Interviewer: How does an antibody grip a site where charged and hydrophobic side chains sit together on strands, beside cysteine-rich loops? The target is a transcription elongation factor from the TACK group.

Target: MGRRKRRTITPVRRRRKSAFLRCPSCQHNSITVEVSKKDGKAIIRCYNCGLVREIEMKPGEGKIDAYTRFFDAFIEGQA

Starting Fv: VH: EVQLVQSGAEVKKPGESLKISCKGSGYTSTYYWIGWVRQMPGKGLEWMGIIYLSDSDIRYSPSFQGQVTISADKSITTAYLQWSSLKASDTAMYYCARNTFRAHLAYWGQGTLVTVSS VL: DIVMTQTPLSSPVTLGQPASISCRSSQSLPKGAGGPRLSWLQQRPGQPPRLLIYDASNRDSGVPDRFSGSGAGTDFTLKISRVEAEDVGVYYCMQHLQMPYTFGGGTKVEIK

Computed backbone of the complex, before any changes:
Amino acid sequence: MGRRKRRTITPVRRRRKSAFLRCPSCQHNSITVEVSKKDGKAIIRCYNCGLVREIEMKPGEGKIDAYTRFFDAFIEGQA
Amino acid sequence: EVQLVQSGAEVKKPGESLKISCKGSGYTSTYYWIGWVRQMPGKGLEWMGIIYLSDSDIRYSPSFQGQVTISADKSITTAYLQWSSLKASDTAMYYCARNTFRAHLAYWGQGTLVTVSS
Amino acid sequence: DIVMTQTPLSSPVTLGQPASISCRSSQSLPKGAGGPRLSWLQQRPGQPPRLLIYDASNRDSGVPDRFSGSGAGTDFTLKISRVEAEDVGVYYCMQHLQMPYTFGGGTKVEIK
């Protein structure tokens, strides 16, 4: 049984459809990216297969940029 | 250096509640999954479920959904497995395990033996 | 759910001889970078499981090189090139391509 998220009329914690990214391991749109500003790292997690990775954030880089570098590295066998 | 230390063995009667723990050390990050695995006497391994410590996202095996509760306290890097009403068939060894980049269930706790008998 | 099937159930082996353990998945485990999401675990008598092989073919840190993993698709193999007394135990394959994660039934390696 899958986990259900309850929708509210005010922002509680929003999980928008467009915030999920494709997982290069399991191919589901289940990736989220969290930023650890203290450590300057992006944490990439797949809700479907449980994949977890860290990647260093580069100056001026956003979550999507970090994800793209991770994805490319993963496909090339480097992540 | 990464260690998972589980709470001690338990001897219980049917109908009693129980909460066992799995405390991580050698790391402070909460960006990891902790999984729970059952091994009944003389049997193989069964994946029960997993929790992401950072936000308490929980996923259960369908066989264990509604049978146990997985939870965590990320401030002390600890995961929990809990029964509200134990059955004799819950007698087993229970392991916790943490992932790495490439592998789930890569670091294992020592196990907690739970014995449920009249 | 992905069903993992191991053979043999028991593998009695003379010391110094090879052992080979098979694991078959009910669905293909596609290659990602590094290999299929398949692990091999060792459980010695009275001990918790220990990771041996990840991504089908990569040895975990501290695992002797007499252990090797191979395979693709639905068919995977763990080989021990020369069995030692310390290798006695039960070996499990496990997939983590998708939840629920699932184990094979185990293969007991013992000295005859």

Designer: It has to suit both chemistries. H: and L: mark the binder's heavy and light chains, each numbered sequentially; target residues have no prefix. Every complex here is modelled, and every outcome predicted rather than measured.

Interviewer: L:Gly32 grazes Phe74, and L:Arg37 hydrogen-bonds to Ser25. Does L:Gly32Ser/L:Arg37Lys improve affinity?

Designer: No, predicted affinity drops. No reliable pose emerges to explain why, though keeping the positive charge is apparently insufficient in this pair.

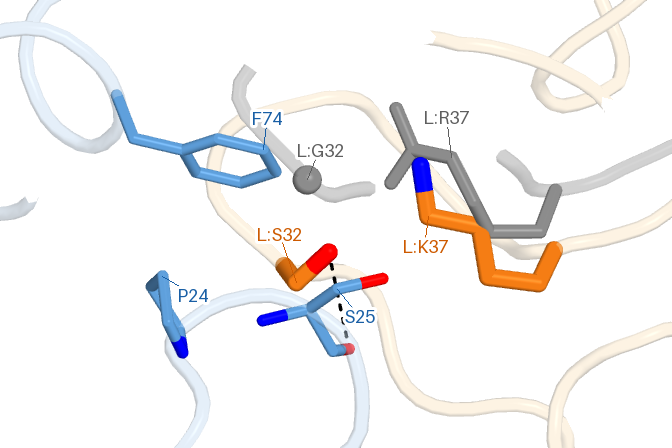
L:Gly32Ser/L:Arg37Lys near Ser25 and Phe74, with old side chains gray, new ones orange and target residues blue. In every panel, a dashed line is a polar contact in that particular model; the text follows the consensus of the predictions, so the two can differ.

Interviewer: H:Tyr31 rests against Glu34 and Ile43, while L:Gln98 brushes Asn48 and Cys49. Is H:Tyr31Arg/L:Gln98Ile a help or a hindrance?

Designer: A predicted hindrance. The binder's placement is uncertain, and neither change can be blamed alone.

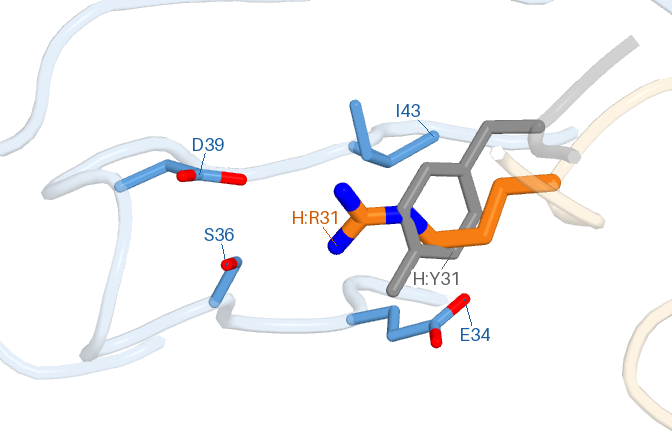
H:Tyr31Arg near Glu34 and Ile43.

Interviewer: L:Ala33 lies against Phe74 and Gly77. Is L:Ala33Val/L:Arg37Phe a gain or a loss?

Designer: Seemingly a loss, with no dependable model of the complex. Phenylalanine cannot make arginine's hydrogen bond to Ser25, which may contribute.

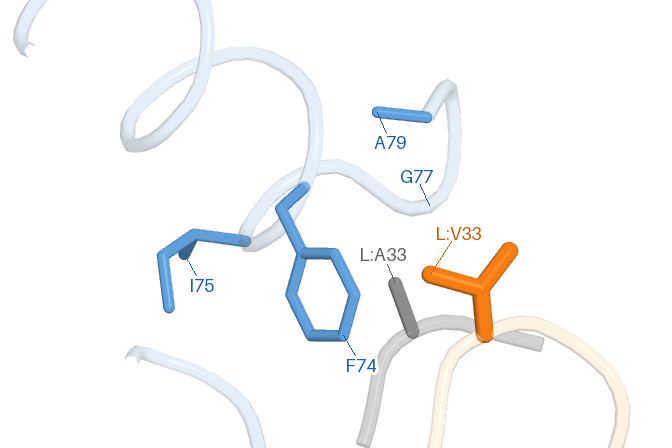
L:Ala33Val near Phe74 and Gly77.

Interviewer: H:Asp57 forms a salt bridge with Arg45 and touches Tyr47. What is expected of affinity with H:Asp57Gly/L:Arg37Phe?

Designer: A large decrease. Removing polar interactions from both chains could be costly, but the pose is too uncertain to tell.

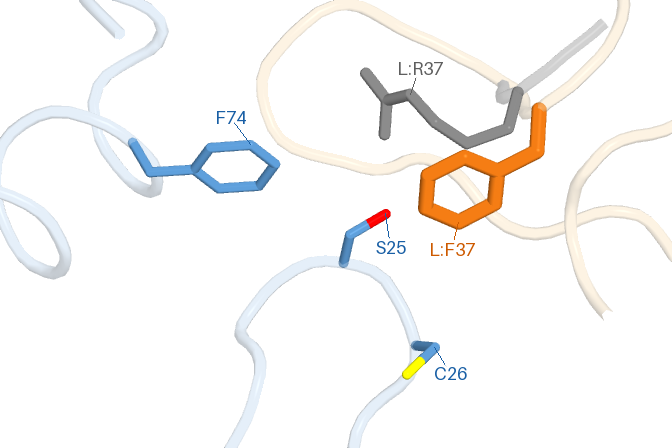
L:Arg37Phe laid onto the earlier pose, near Ser25 and Cys26.

Interviewer: Does H:Tyr31Phe/L:Arg37Phe, at the positions facing Ile43 and Ser25, improve affinity?

Designer: No, computed affinity drops, again without a trustworthy pose. Replacing L:Arg37 is a recurring suspect, though always in company.

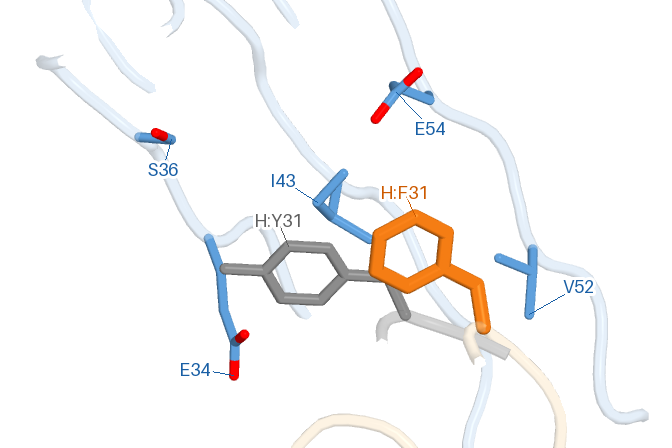
H:Tyr31Phe near Glu34, Ile43 and Val52.

Interviewer: H:Arg59 leans on Tyr47 and hydrogen-bonds to its backbone. Your verdict on H:Tyr31Phe/H:Asp57Ala/H:Arg59Thr?

Designer: Neither help nor hindrance in the prediction, so the start remains the baseline. H:Phe31 keeps Ile43, H:Ala57 only skims Arg45, and H:Thr59 has no lasting contact. The salt bridge from H:Asp57 seems dispensable in this combination.

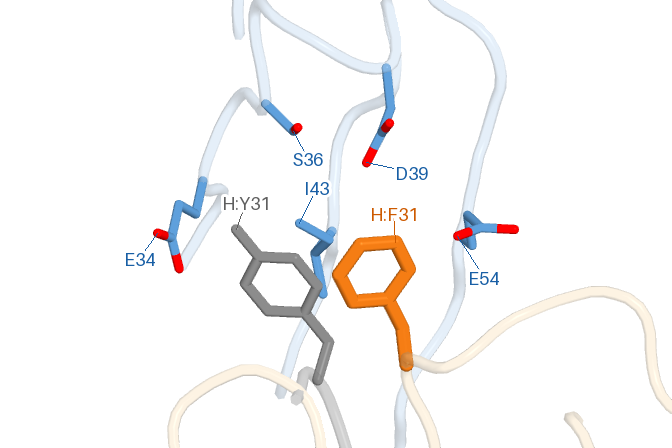
H:Tyr31Phe near Glu34, Asp39 and Ile43.

Interviewer: H:Tyr52 sits against Arg45. H:Phe101 touches Arg53 and hydrogen-bonds to it through its own backbone. Is H:Tyr52Phe/H:Phe101Asp a gain or a loss?

Designer: A large predicted gain, and the new baseline. H:Phe52 contacts Ile43 and Val52 as well as Arg45, and H:Asp101 keeps the backbone bond. H:Tyr31 reaches Glu54 and H:His104 bonds to Cys49's backbone, although H:Trp33 loses its bond to Gly50 and H:Asp55 nears the like-charged Glu34. Shedding the hydroxyl may suit the hydrophobic patch, and an acid may suit Arg53; this trial cannot separate them.

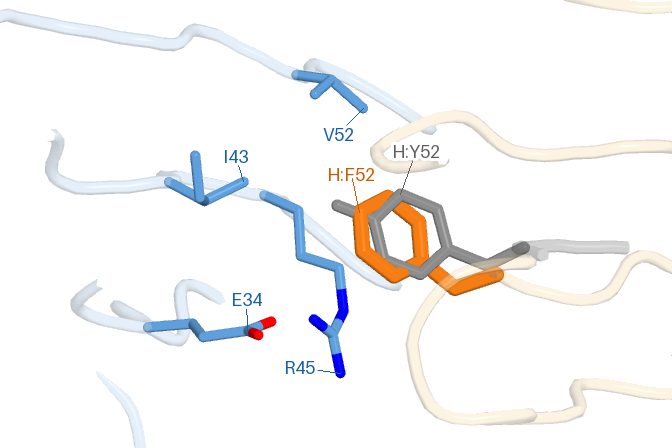
H:Tyr52Phe near Ile43, Arg45 and Val52.

Interviewer: H:Asp57 still pairs with Arg45, and H:Asp101 bonds to Arg53. What is expected from H:Asp57Tyr/H:Asp101Phe?

Designer: An increase in modelled affinity, so both carry forward. H:Tyr57 lies against Tyr47, while H:Trp33, H:Arg59 and L:Met99 stop packing there. H:Phe101 rests on Arg53, keeping its bond. H:Trp33 and H:Arg59 regain bonds to the backbones of Gly50 and Tyr47. Together, these may outweigh the lost salt bridge.

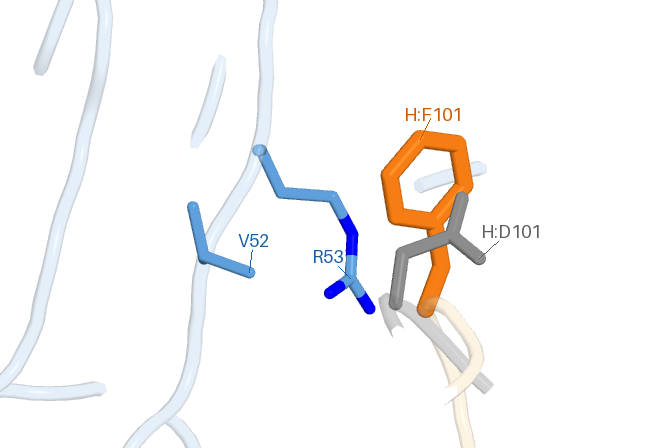
H:Asp101Phe near Val52 and Arg53.

Interviewer: With H:Tyr31 now against Ile43 and Glu54, and H:Tyr57 against Tyr47, does H:Tyr31Phe/H:Tyr57Ile improve affinity?

Designer: No, predicted affinity drops sharply. H:Phe31 keeps Ile43 but loses Glu54, H:Ile57 still meets Tyr47, and H:His104 loses its bond to Gly50's backbone. The hydroxyl of H:Tyr31 may matter more now that this residue reaches Glu54, or isoleucine may replace a ring poorly.

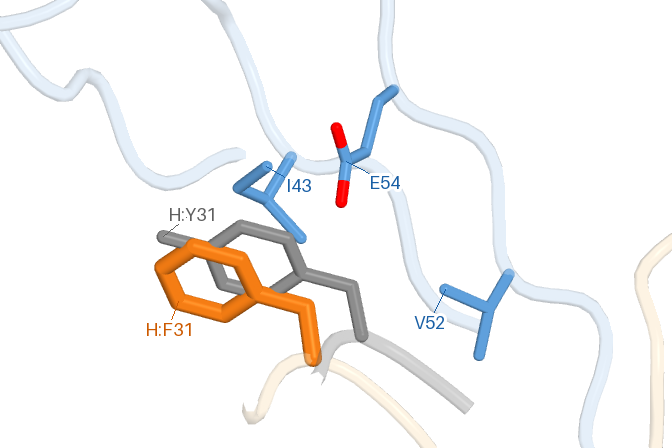
H:Tyr31Phe near Ile43 and Glu54.

Interviewer: H:Asn99 grazes Val52, while H:His104 touches Gly50 and bonds to its backbone. Does H:Asn99Tyr/H:His104Ser help or hinder?

Designer: Neither, really, by prediction, and the baseline stays. Neither new residue holds a steady contact, and H:Phe101 loses its bond to Arg53. The contacts don't explain why this costs so little.

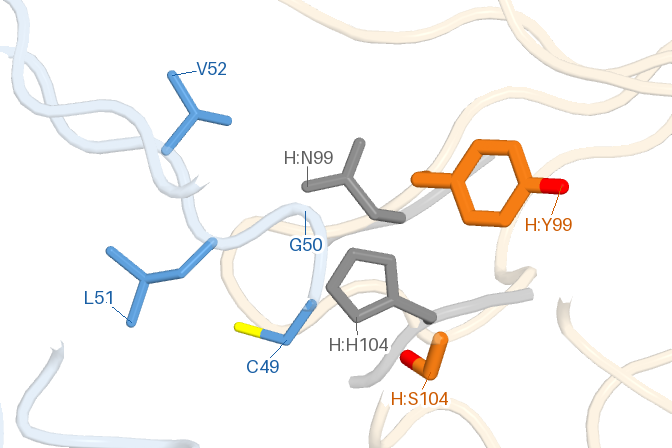
H:Asn99Tyr/H:His104Ser near Gly50 and Val52.

Interviewer: H:Trp33 covers Arg45 and Gly50, bonding to the latter's backbone. L:Leu97 touches Cys26, and its backbone bonds to Asn48. Is H:Trp33Leu/L:Leu97Phe a gain or a loss?

Designer: A large computed loss, with no credible pose. Leucine lacks tryptophan's broad ring and side-chain hydrogen-bond donor, and phenylalanine might crowd the cysteine loops.

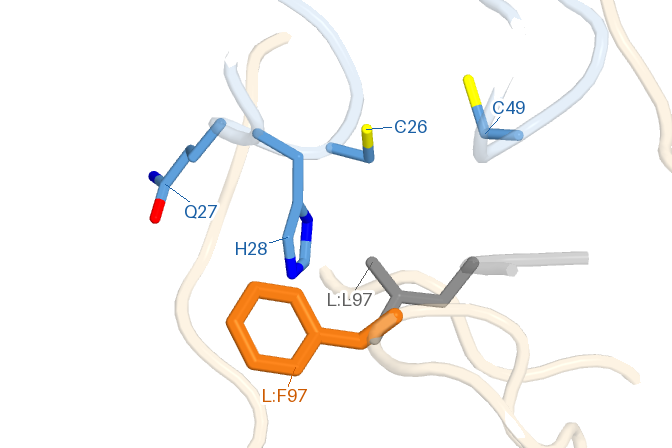
L:Leu97Phe near Cys26 and Cys49.

Interviewer: H:Ser29 hydrogen-bonds to Glu54, which H:Tyr31 also touches. What should H:Ser29Asp/H:Tyr31Ile do to affinity?

Designer: A decrease is expected. H:Asp29 finds no stable partner, H:Ile31 keeps only Ile43, and the H:His104 bond to Gly50 goes. Both positions let go of Glu54, which plausibly repels the aspartate.

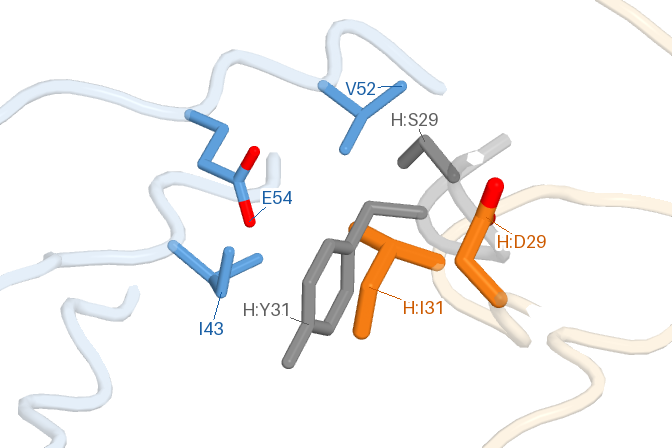
H:Ser29Asp/H:Tyr31Ile near Ile43 and Glu54.

Interviewer: H:Phe52 now rests on Arg45 and Val52. Does H:Tyr31Asp/H:Phe52Tyr improve affinity?

Designer: No, modelled affinity drops. H:Asp31 keeps Ile43, but it and H:Ser29 lose Glu54. H:Tyr52 keeps only Arg45, and L:Met99 loses a backbone bond with Asn48. H:Trp33 and H:Phe101 pick up Val52, the latter also Glu54, apparently without compensating. Charge repulsion or the restored hydroxyl could be responsible.

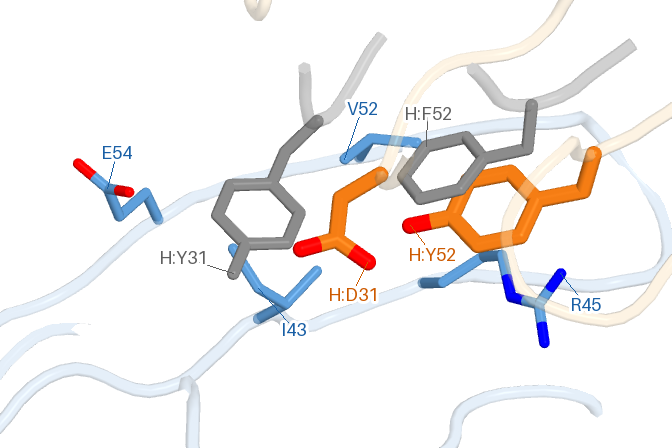
H:Tyr31Asp/H:Phe52Tyr near Ile43, Arg45, Val52 and Glu54.

Interviewer: H:Arg102 skims Gly77, L:Arg37 bonds to Ser25, and L:His96 brushes Cys49. Your verdict on H:Arg102Glu/L:Arg37Tyr/L:His96Phe?

Designer: A major predicted hindrance, and the binder sits differently. L:Tyr37 meets His28 and bonds to Tyr47, while L:Phe96 lies against Phe20, which H:Glu102 just reaches. The new rings may fit the earlier pose poorly.

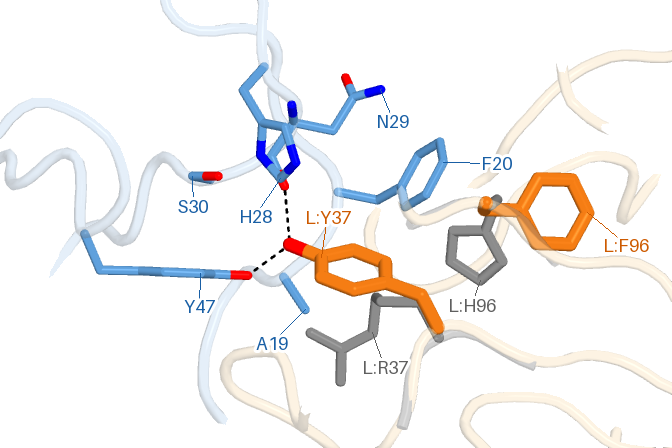
L:Arg37Tyr/L:His96Phe near Phe20, His28 and Tyr47, with the old binder laid onto the new pose.

Interviewer: H:Phe101 holds Arg53, H:Arg102 skims Gly77, and L:Ala33 now touches Phe74 and Ile75. Is H:Phe101Asp/H:Arg102Asp/L:Ala33Gly a gain or a loss?

Designer: A predicted gain, and it becomes the baseline. H:Asp101 keeps both the packing and the backbone bond with Arg53, H:Asp102 has no persistent contact, and L:Gly33 lightly touches Phe74 and Gln78. These contacts don't explain the gain. A more negative loop may suit this positively charged target, but no change is isolated.

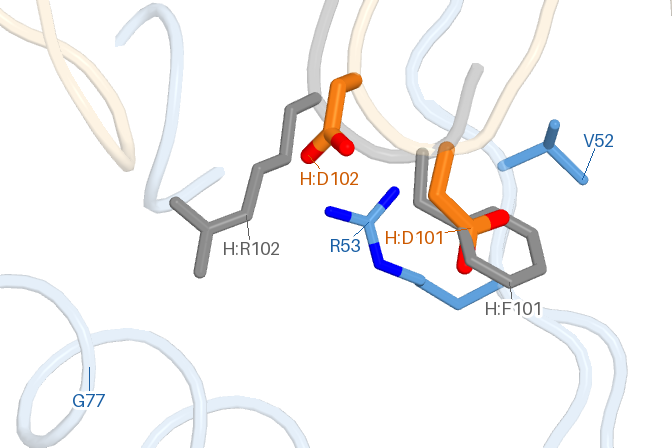
H:Phe101Asp/H:Arg102Asp near Val52, Arg53 and Gly77.

Interviewer: Which design ranks best overall?

Designer: That one, predicted to bind far better than the start, with a confidently modelled interface. It carries H:Tyr52Phe/H:Asp57Tyr/H:Phe101Asp/H:Arg102Asp/L:Ala33Gly.

Its sequence: VH: EVQLVQSGAEVKKPGESLKISCKGSGYTSTYYWIGWVRQMPGKGLEWMGIIFLSDSYIRYSPSFQGQVTISADKSITTAYLQWSSLKASDTAMYYCARNTDDAHLAYWGQGTLVTVSS VL: DIVMTQTPLSSPVTLGQPASISCRSSQSLPKGGGGPRLSWLQQRPGQPPRLLIYDASNRDSGVPDRFSGSGAGTDFTLKISRVEAEDVGVYYCMQHLQMPYTFGGGTKVEIK

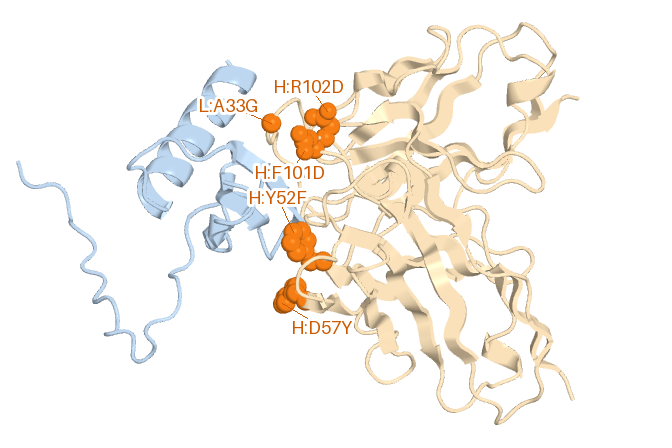
The final complex, target pale blue and binder pale orange, with side chains that differ from the start as orange spheres.

Interviewer: So what does this target want from a binder?

Designer: The predictions favor aromatic rings across the site: H:Tyr31 on Ile43 and Glu54, H:Trp33 on Arg45 and Gly50, H:Phe52 on Arg45 and Val52, and H:Tyr57 on Tyr47. Around them, H:Ser29 hydrogen-bonds to Glu54, H:Asp55 pairs with Arg45, and H:Arg59, L:Met99 and L:Tyr101 bond to the backbone from Tyr47 to Cys49. L:Leu97 covers Cys26. Heavy-chain position 101 bonds to Arg53 through its backbone and accepts phenylalanine or aspartate.

Because the changes come in groups, the cautions are inferences. The predictions disfavor acids facing Glu54, shrinking H:Trp33 while enlarging L:Leu97, and replacing L:Arg37, although its Ser25 bond is not among the final contacts. No variant that replaces H:Tyr31 comes out ahead.